Mutations at the interface of a nanobody with CopZ

A leucine on a strand of the copper chaperone CopZ from Eubacteriales stands out at the site studied here, a hydrophobic side chain set between a glutamate and an aspartate. All structures and outcomes below are computed rather than measured, so each statement about binding is a prediction drawn from a modelled interface.

Target sequence: MREHAAFIVEEMSCEHCINTIKEKVSRLNGVYEVLVDLEAKRVVVEYDAERLDAETIKDTIEDAGYKVR

Starting nanobody (VHH): EVQLVESGGGVVQPGGSLRLSCAASGFTSIPDPMYWYRQAAGIERELIASISRGGLATYVDSVKGRFTISRDNSENTMYLQMNSLRAEDTGLYYCAAYEFRGGPYDVTKYWGQGTLVTVSS

A model of the two together, with the target as the first chain:
Amino acid sequence: MREHAAFIVEEMSCEHCINTIKEKVSRLNGVYEVLVDLEAKRVVVEYDAERLDAETIKDTIEDAGYKVR
Amino acid sequence: EVQLVESGGGVVQPGGSLRLSCAASGFTSIPDPMYWYRQAAGIERELIASISRGGLATYVDSVKGRFTISRDNSENTMYLQMNSLRAEDTGLYYCAAYEFRGGPYDVTKYWGQGTLVTVSS
Repeated sequence: MREHAAFIVEEMSCEHCINTIKEKVSRLNGVYEVLVDLEAKRVVVEYDAERLDAETIKDTIEDAGYKVR
Repeated sequence: EVQLVESGGGVVQPGGSLRLSCAASGFTSIPDPMYWYRQAAGIERELIASISRGGLATYVDSVKGRFTISRDNSENTMYLQMNSLRAEDTGLYYCAAYEFRGGPYDVTKYWGQGTLVTVSS
């Protein structure tokens, strides 16, 4: 089942930050698409809710060193 | 009711231009960001361009320098100016946008119905 989740990510201010988040989240089993809006500090993820949940995605972003609101 | 309605598709010769529009209505706030996707026969839809509420645009490499995304927030409309069109640009073009709801992580993605672009010699 495809679902979408949005995460507000503090301190996401540079292109390297964007690429790091996209890379780490995209490697999770069940992620279909990762879209980053630097201006809004927002990461939107399309994922398979049968294989992955939003809390795991949040944890992955936080493990990369970025705070999720 | 949230709606996205694409228009401006058609048949054009290689090297030609088309301008697509996506009219948004029914959103509780200005959609941010808005996206163009395209789908060629037999493959999945692919993101080709995005634009933030403030006008910050991104593009995939295959369209950079040829396509320009823009938006008019007062008309709640997004545009895609397509120049130097090639046969590989043929496909259905969709606009998409998110609406953010009040719960944690809550978001809904909306799609238009698509507008067909055919580039033929």

Numbering is sequential along each chain and follows no antibody scheme. Residues belong to the binder unless marked as the target's.

In the starting design, CDR3 lies across the target's strands. Y98 rests on target H4, L35 and V44, F100 on target A6, R42 and V44, and V107 on target H4, A5 and A6. Y105 reaches a target helix, and K109 forms a salt bridge with target E33, which also accepts a hydrogen bond from framework Y37. In CDR1, Y35 covers target L35, while D32 and P33 sit by target D37. S52 in CDR2 hydrogen-bonds to target E39. Each variant is made from, and compared with, the working design, meaning the best so far.

Variant 1. With G54Y in CDR2 and F100Q in CDR3, predicted affinity falls sharply. G54 only grazes target E39 beforehand, whereas F100 lies against target A6, R42 and V44. The variant cannot be placed reliably on the target. Trading a ring for a polar amide may forfeit that packing, and tyrosine may crowd CDR2, but the two effects are not separated.

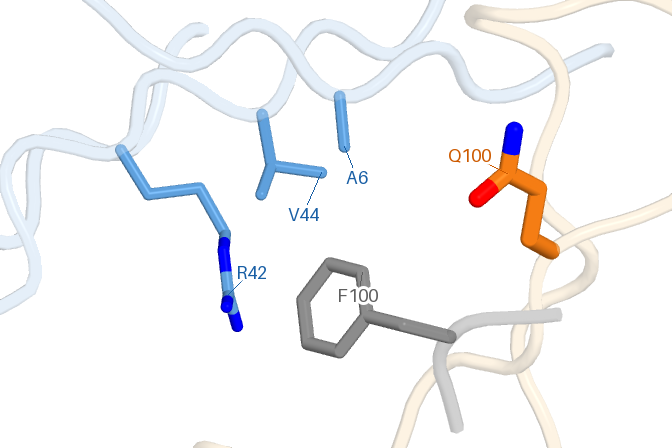
F100Q, with the old side chain in gray, the new one in orange, and target A6, R42 and V44 in blue. These views use one predicted model apiece and draw its polar contacts as dashes; the text follows the consensus of the predictions, so the two can differ.

Variant 2. The CDR3 pair V107Y and K109Q is predicted to bind far more weakly. No dependable pose emerges, so any explanation rests on the old contacts. Tyrosine may be too large for the place valine occupies against target H4, A5 and A6, and neutral glutamine cannot reproduce the lysine's salt bridge with target E33.

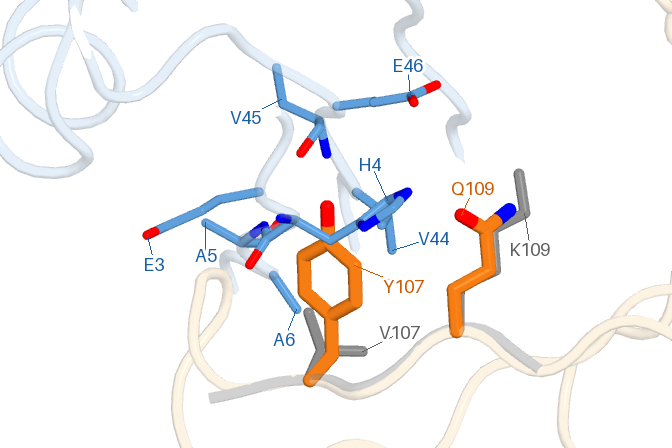
V107Y and K109Q laid onto the earlier design's pose, with target residues including H4, A5, A6 and V44.

Variant 3. D32S and P33L change CDR1, and computed binding goes up. D32 hydrogen-bonds to target R42 through a backbone contact but holds a negative charge near target D37. S32 instead hydrogen-bonds to that aspartate, plausibly turning repulsion into attraction, and L33 rests against it as proline did. Elsewhere, F100 gains contact with target A40 and Y105 loses contact with target K58. Both mutations enter the working design.

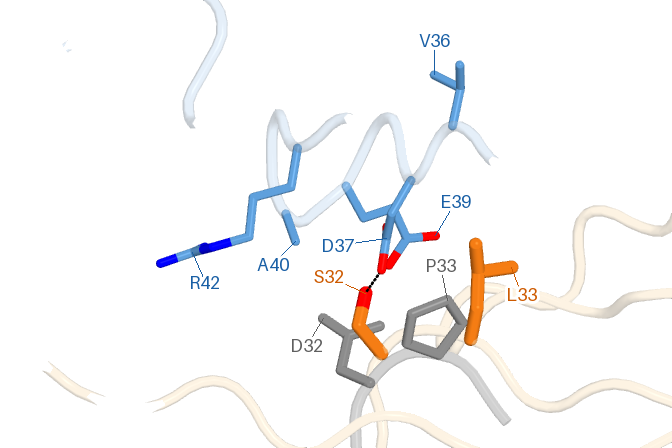
D32S and P33L with target V36, D37, E39, A40 and R42.

Variant 4. Carrying F100Y and R101G in CDR3, this variant outperforms the working design in silico. Y100 keeps the ring's contacts with target A6, A40, R42 and V44 and adds packing and a hydrogen bond to target D37. Position 101 has no lasting target contact as either residue, although glycine could change how the loop bends. This comparison cannot apportion the gain, and both mutations are carried forward.

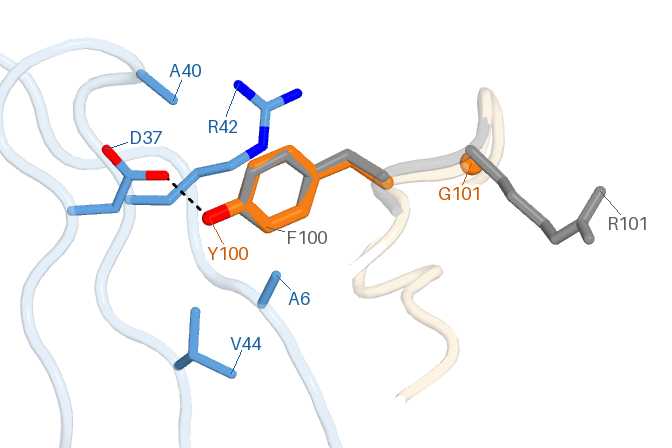
F100Y and R101G with target A6, D37, A40, R42 and V44.

Variant 5. Y100F and K109L, both in CDR3, make predicted affinity fall. F100 gives up the contacts with target D37 and retains the others. L109 still leans on target H4, but the salt bridge with target E33 is gone. Two polar links to acidic residues disappear together, and on this evidence either could matter.

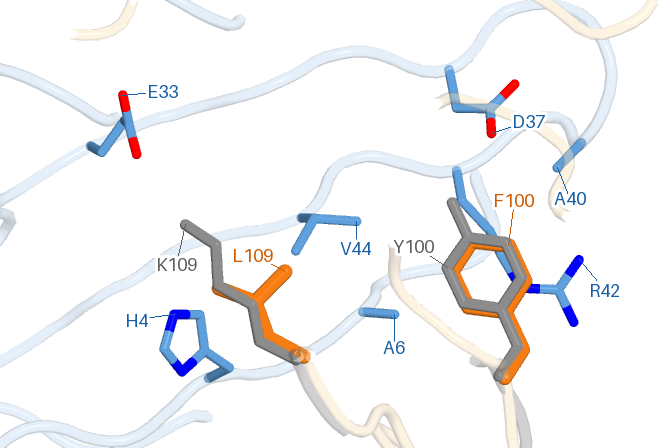
Y100F and K109L with target residues including H4, E33, D37 and R42.

Variant 6. When CDR3 takes Y100K and Y105F, computed binding goes down steeply. The model yields no trustworthy pose. Lysine might complement target D37 in charge, but it lacks the flat ring that covers the neighbouring residues. Phenylalanine at 105 could in principle still meet target A5, F7 and A54, yet it has no hydroxyl to bond with target E55.

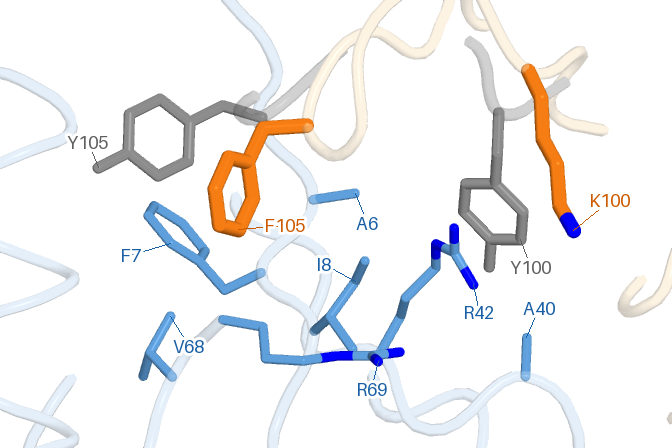
Y105F and Y100K laid onto the earlier design's pose, with target residues including A6, F7, A40 and R42.

Variant 7. Y35W in CDR1 with S52K in CDR2 underperforms in silico by a wide margin. W35 stays against target L35. K52 loses the serine's hydrogen bond and packing with target E39 and only brushes target L38. A new salt bridge from R53 to target E39 does not compensate. Both replacements are larger, which suggests limited room at one or both positions.

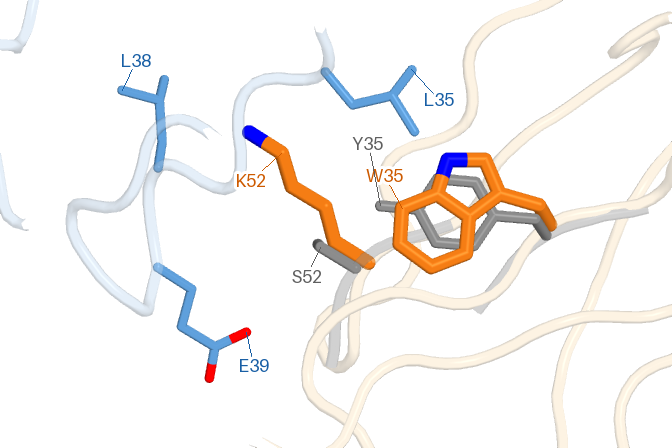
Y35W and S52K with target L35, L38 and E39.

Variant 8. With S32N in CDR1 and R53S in CDR2, the nanobody is predicted to bind more weakly. N32 hardly reaches target D37, losing the serine's hydrogen bond, while position 53 remains at the fringe of target E39. The K109 salt bridge with target E33 is also lost. New packing of L33 and L47 on target L35, and of L56 on target L38, apparently fails to offset these polar losses.

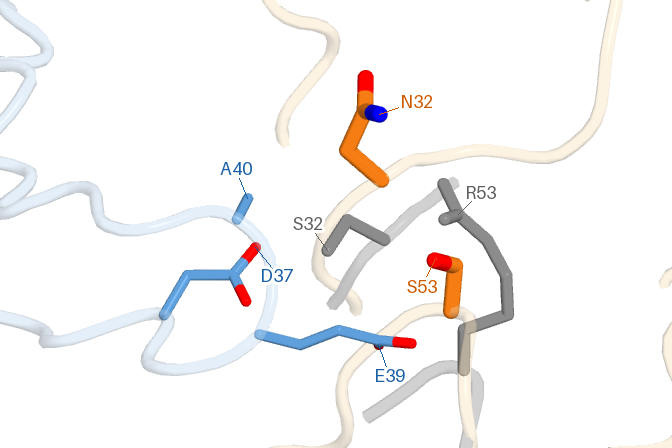
S32N and R53S with target D37, E39 and A40.

Variant 9. P104E in CDR3 leaves predicted affinity about the same. Proline makes no persistent target contact, and glutamate brings a like charge close to target E55. A flexible side chain at the edge of the interface may tolerate this through exposure to water. The mutation is not kept.

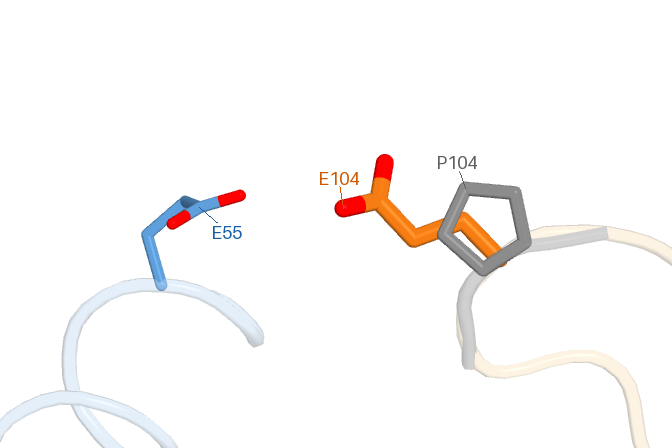
P104E with target E55.

Variant 10. Computed binding goes down with the single CDR3 mutation D106M. Aspartate and methionine both make only glancing contact with target A6, so the contacts do not explain the result. An effect on the loop between Y105 and V107 is possible.

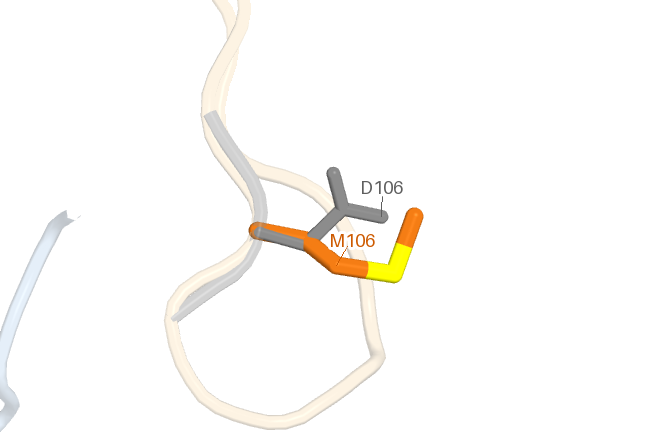
D106M, with no target residue close enough to be drawn.

Variant 11. L33I in CDR1 accompanies Y100H in CDR3, and predicted affinity falls a long way. I33 still rests on target D37, but H100 holds none of the tyrosine's contacts steadily. Y37 loses its packing on target E33, and Y105 its hydrogen bond to target E55, although S32 gains a bond to target R42 and Y105 meets target K58. The smaller, more polar ring is the likelier cause, but it is not tested alone.

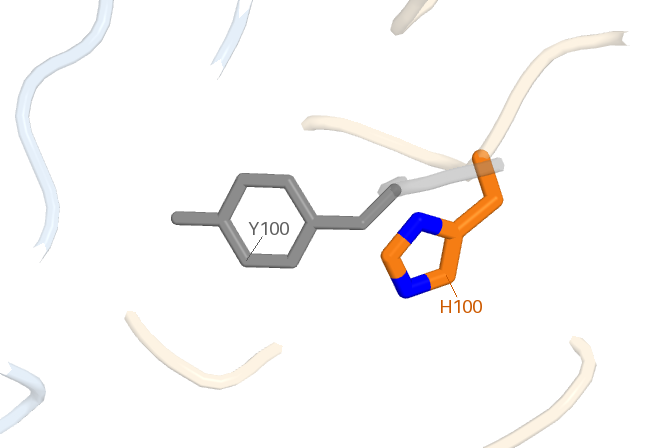
Y100H, with the old binder laid onto the new pose and no target residue close enough to be drawn.

Variant 12. R53S in CDR2 combined with Y100F in CDR3 performs on a par with the working design in silico and is not adopted. S53 gains a hydrogen bond to target E39, while F100 loses the one to target D37. Because R53S is tolerated here, S32N becomes the more probable source of the decline in variant 8.

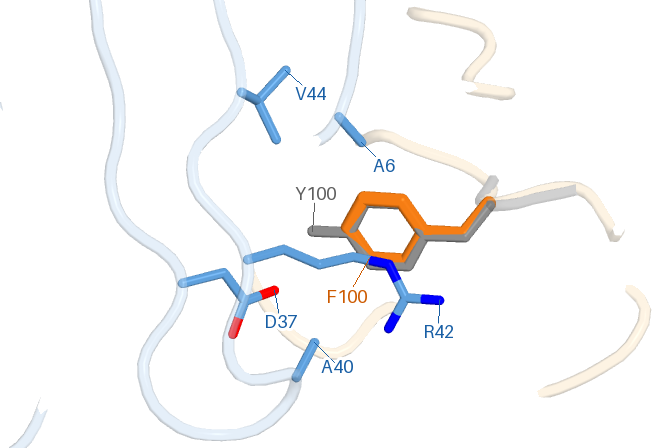
Y100F in variant 12, with target A6, D37, A40, R42 and V44.

Variant 13. Y100F alone leaves computed binding essentially unchanged. The ring still covers target A6, A40, R42 and V44, so the lost contacts with target D37 appear dispensable. This points to R101G as the likelier contributor in variant 4, for reasons the contacts do not show, and to K109L as the liability in variant 5. The working design retains Y100.

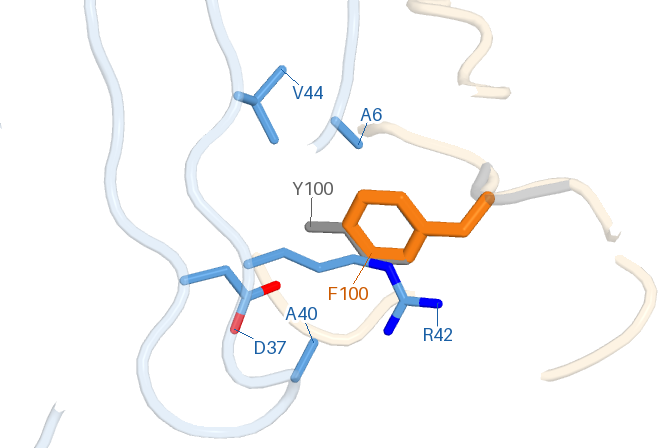
Y100F alone, with target A6, D37, A40, R42 and V44.

Variant 14. The Y100Q variant is predicted to bind much more weakly. Glutamine makes no stable target contact. Further along CDR3, Y105 loses its hydrogen bond to target E55 and touches target K58, while V107 gains a backbone hydrogen bond with target H4. Set beside Y100F, this suggests that a large, mostly nonpolar ring at 100 anchors the loop.

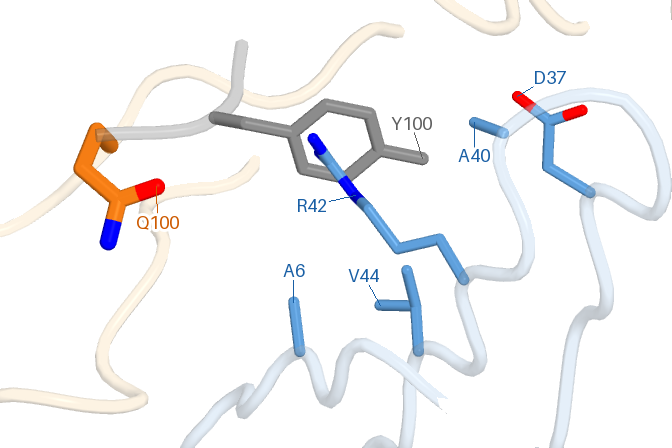
Y100Q with target A6, D37, A40, R42 and V44.

Variant 15. Predicted affinity falls when S32D in CDR1 joins Y100F. D32 forms a salt bridge with target R42, but it replaces the hydrogen bond to target D37 with a nearby like charge. F100 touches neither D37 nor A40 of the target. Since Y100F alone is neutral, the aspartate probably accounts for the loss, in agreement with variant 3.

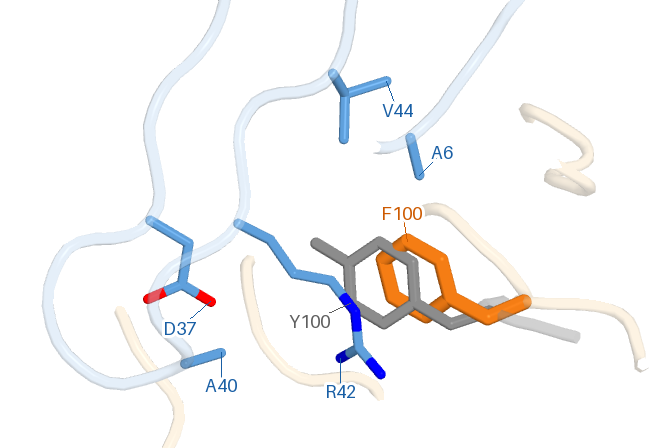
Y100F in variant 15, with target A6, D37, A40, R42 and V44.

Variant 16. G54D in CDR2 is paired with Y100F, and computed binding holds about level. The backbone hydrogen bond from G54 to target E39 gives way to a like charge near that glutamate, and S52 no longer packs against it. F100 behaves as it does alone. The contacts do not explain why these losses cost so little, and neither mutation is kept.

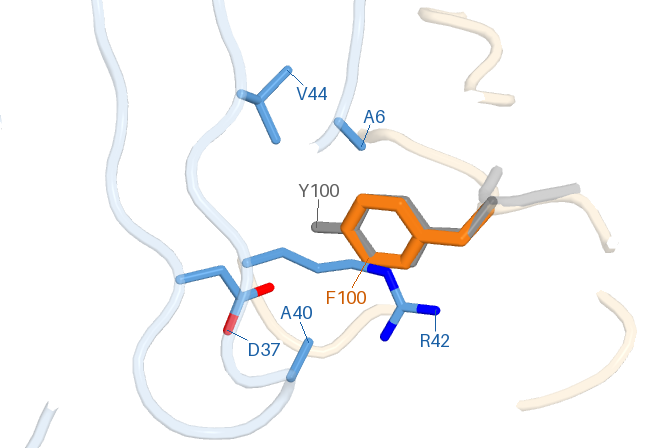
Y100F in variant 16, with target A6, D37, A40, R42 and V44.

Variant 17. With L33M in CDR1, the nanobody is predicted to bind more tightly. Methionine lies against target D37 just as leucine does, so no new contact accounts for the gain. Its flexible, unbranched chain may simply fit that surface better. The mutation is retained.

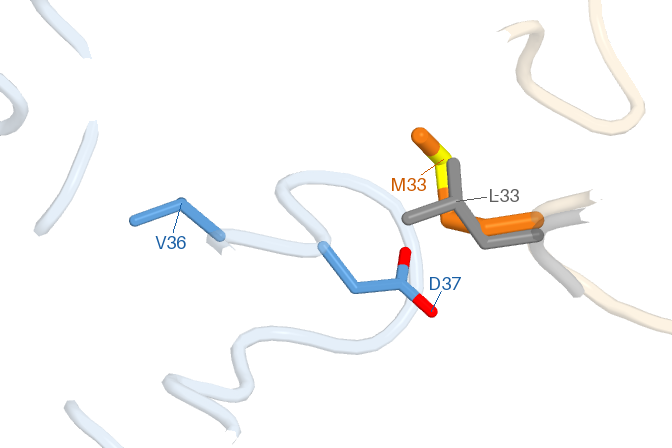
L33M with target V36 and D37.

Variant 17 is the best design overall. It carries D32S, P33M, F100Y and R101G, has a confidently modelled interface, and is predicted to bind far more tightly than the starting nanobody.

Final sequence: EVQLVESGGGVVQPGGSLRLSCAASGFTSIPSMMYWYRQAAGIERELIASISRGGLATYVDSVKGRFTISRDNSENTMYLQMNSLRAEDTGLYYCAAYEYGGGPYDVTKYWGQGTLVTVSS

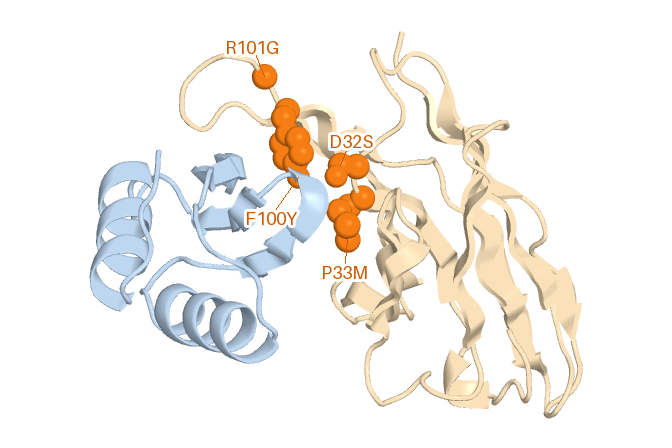
The whole final complex, with the target in pale blue, the binder in pale orange, and side chains that differ from the start as orange spheres.

The predictions favor a binder that covers the CopZ strands with nonpolar side chains and meets the surrounding acidic residues with hydrogen bond donors. Position 100 calls for phenylalanine or tyrosine against target A6, A40, R42 and V44. Beside target D37, serine is preferred at 32 and methionine at 33. Lysine at 109 suits target E33, and glycine at 101 appears to help indirectly. Y37 and Y98 also carry the interface but are never varied.

The predictions disfavor glutamine at 100 and probably histidine and lysine there too, along with aspartate or asparagine at 32, methionine at 106 and an uncharged residue at 109. They also favor keeping Y35 on target L35, a small S52 at target E39, Y105 at target E55 and a compact V107 against the strand, although the evidence for these comes only from paired mutations.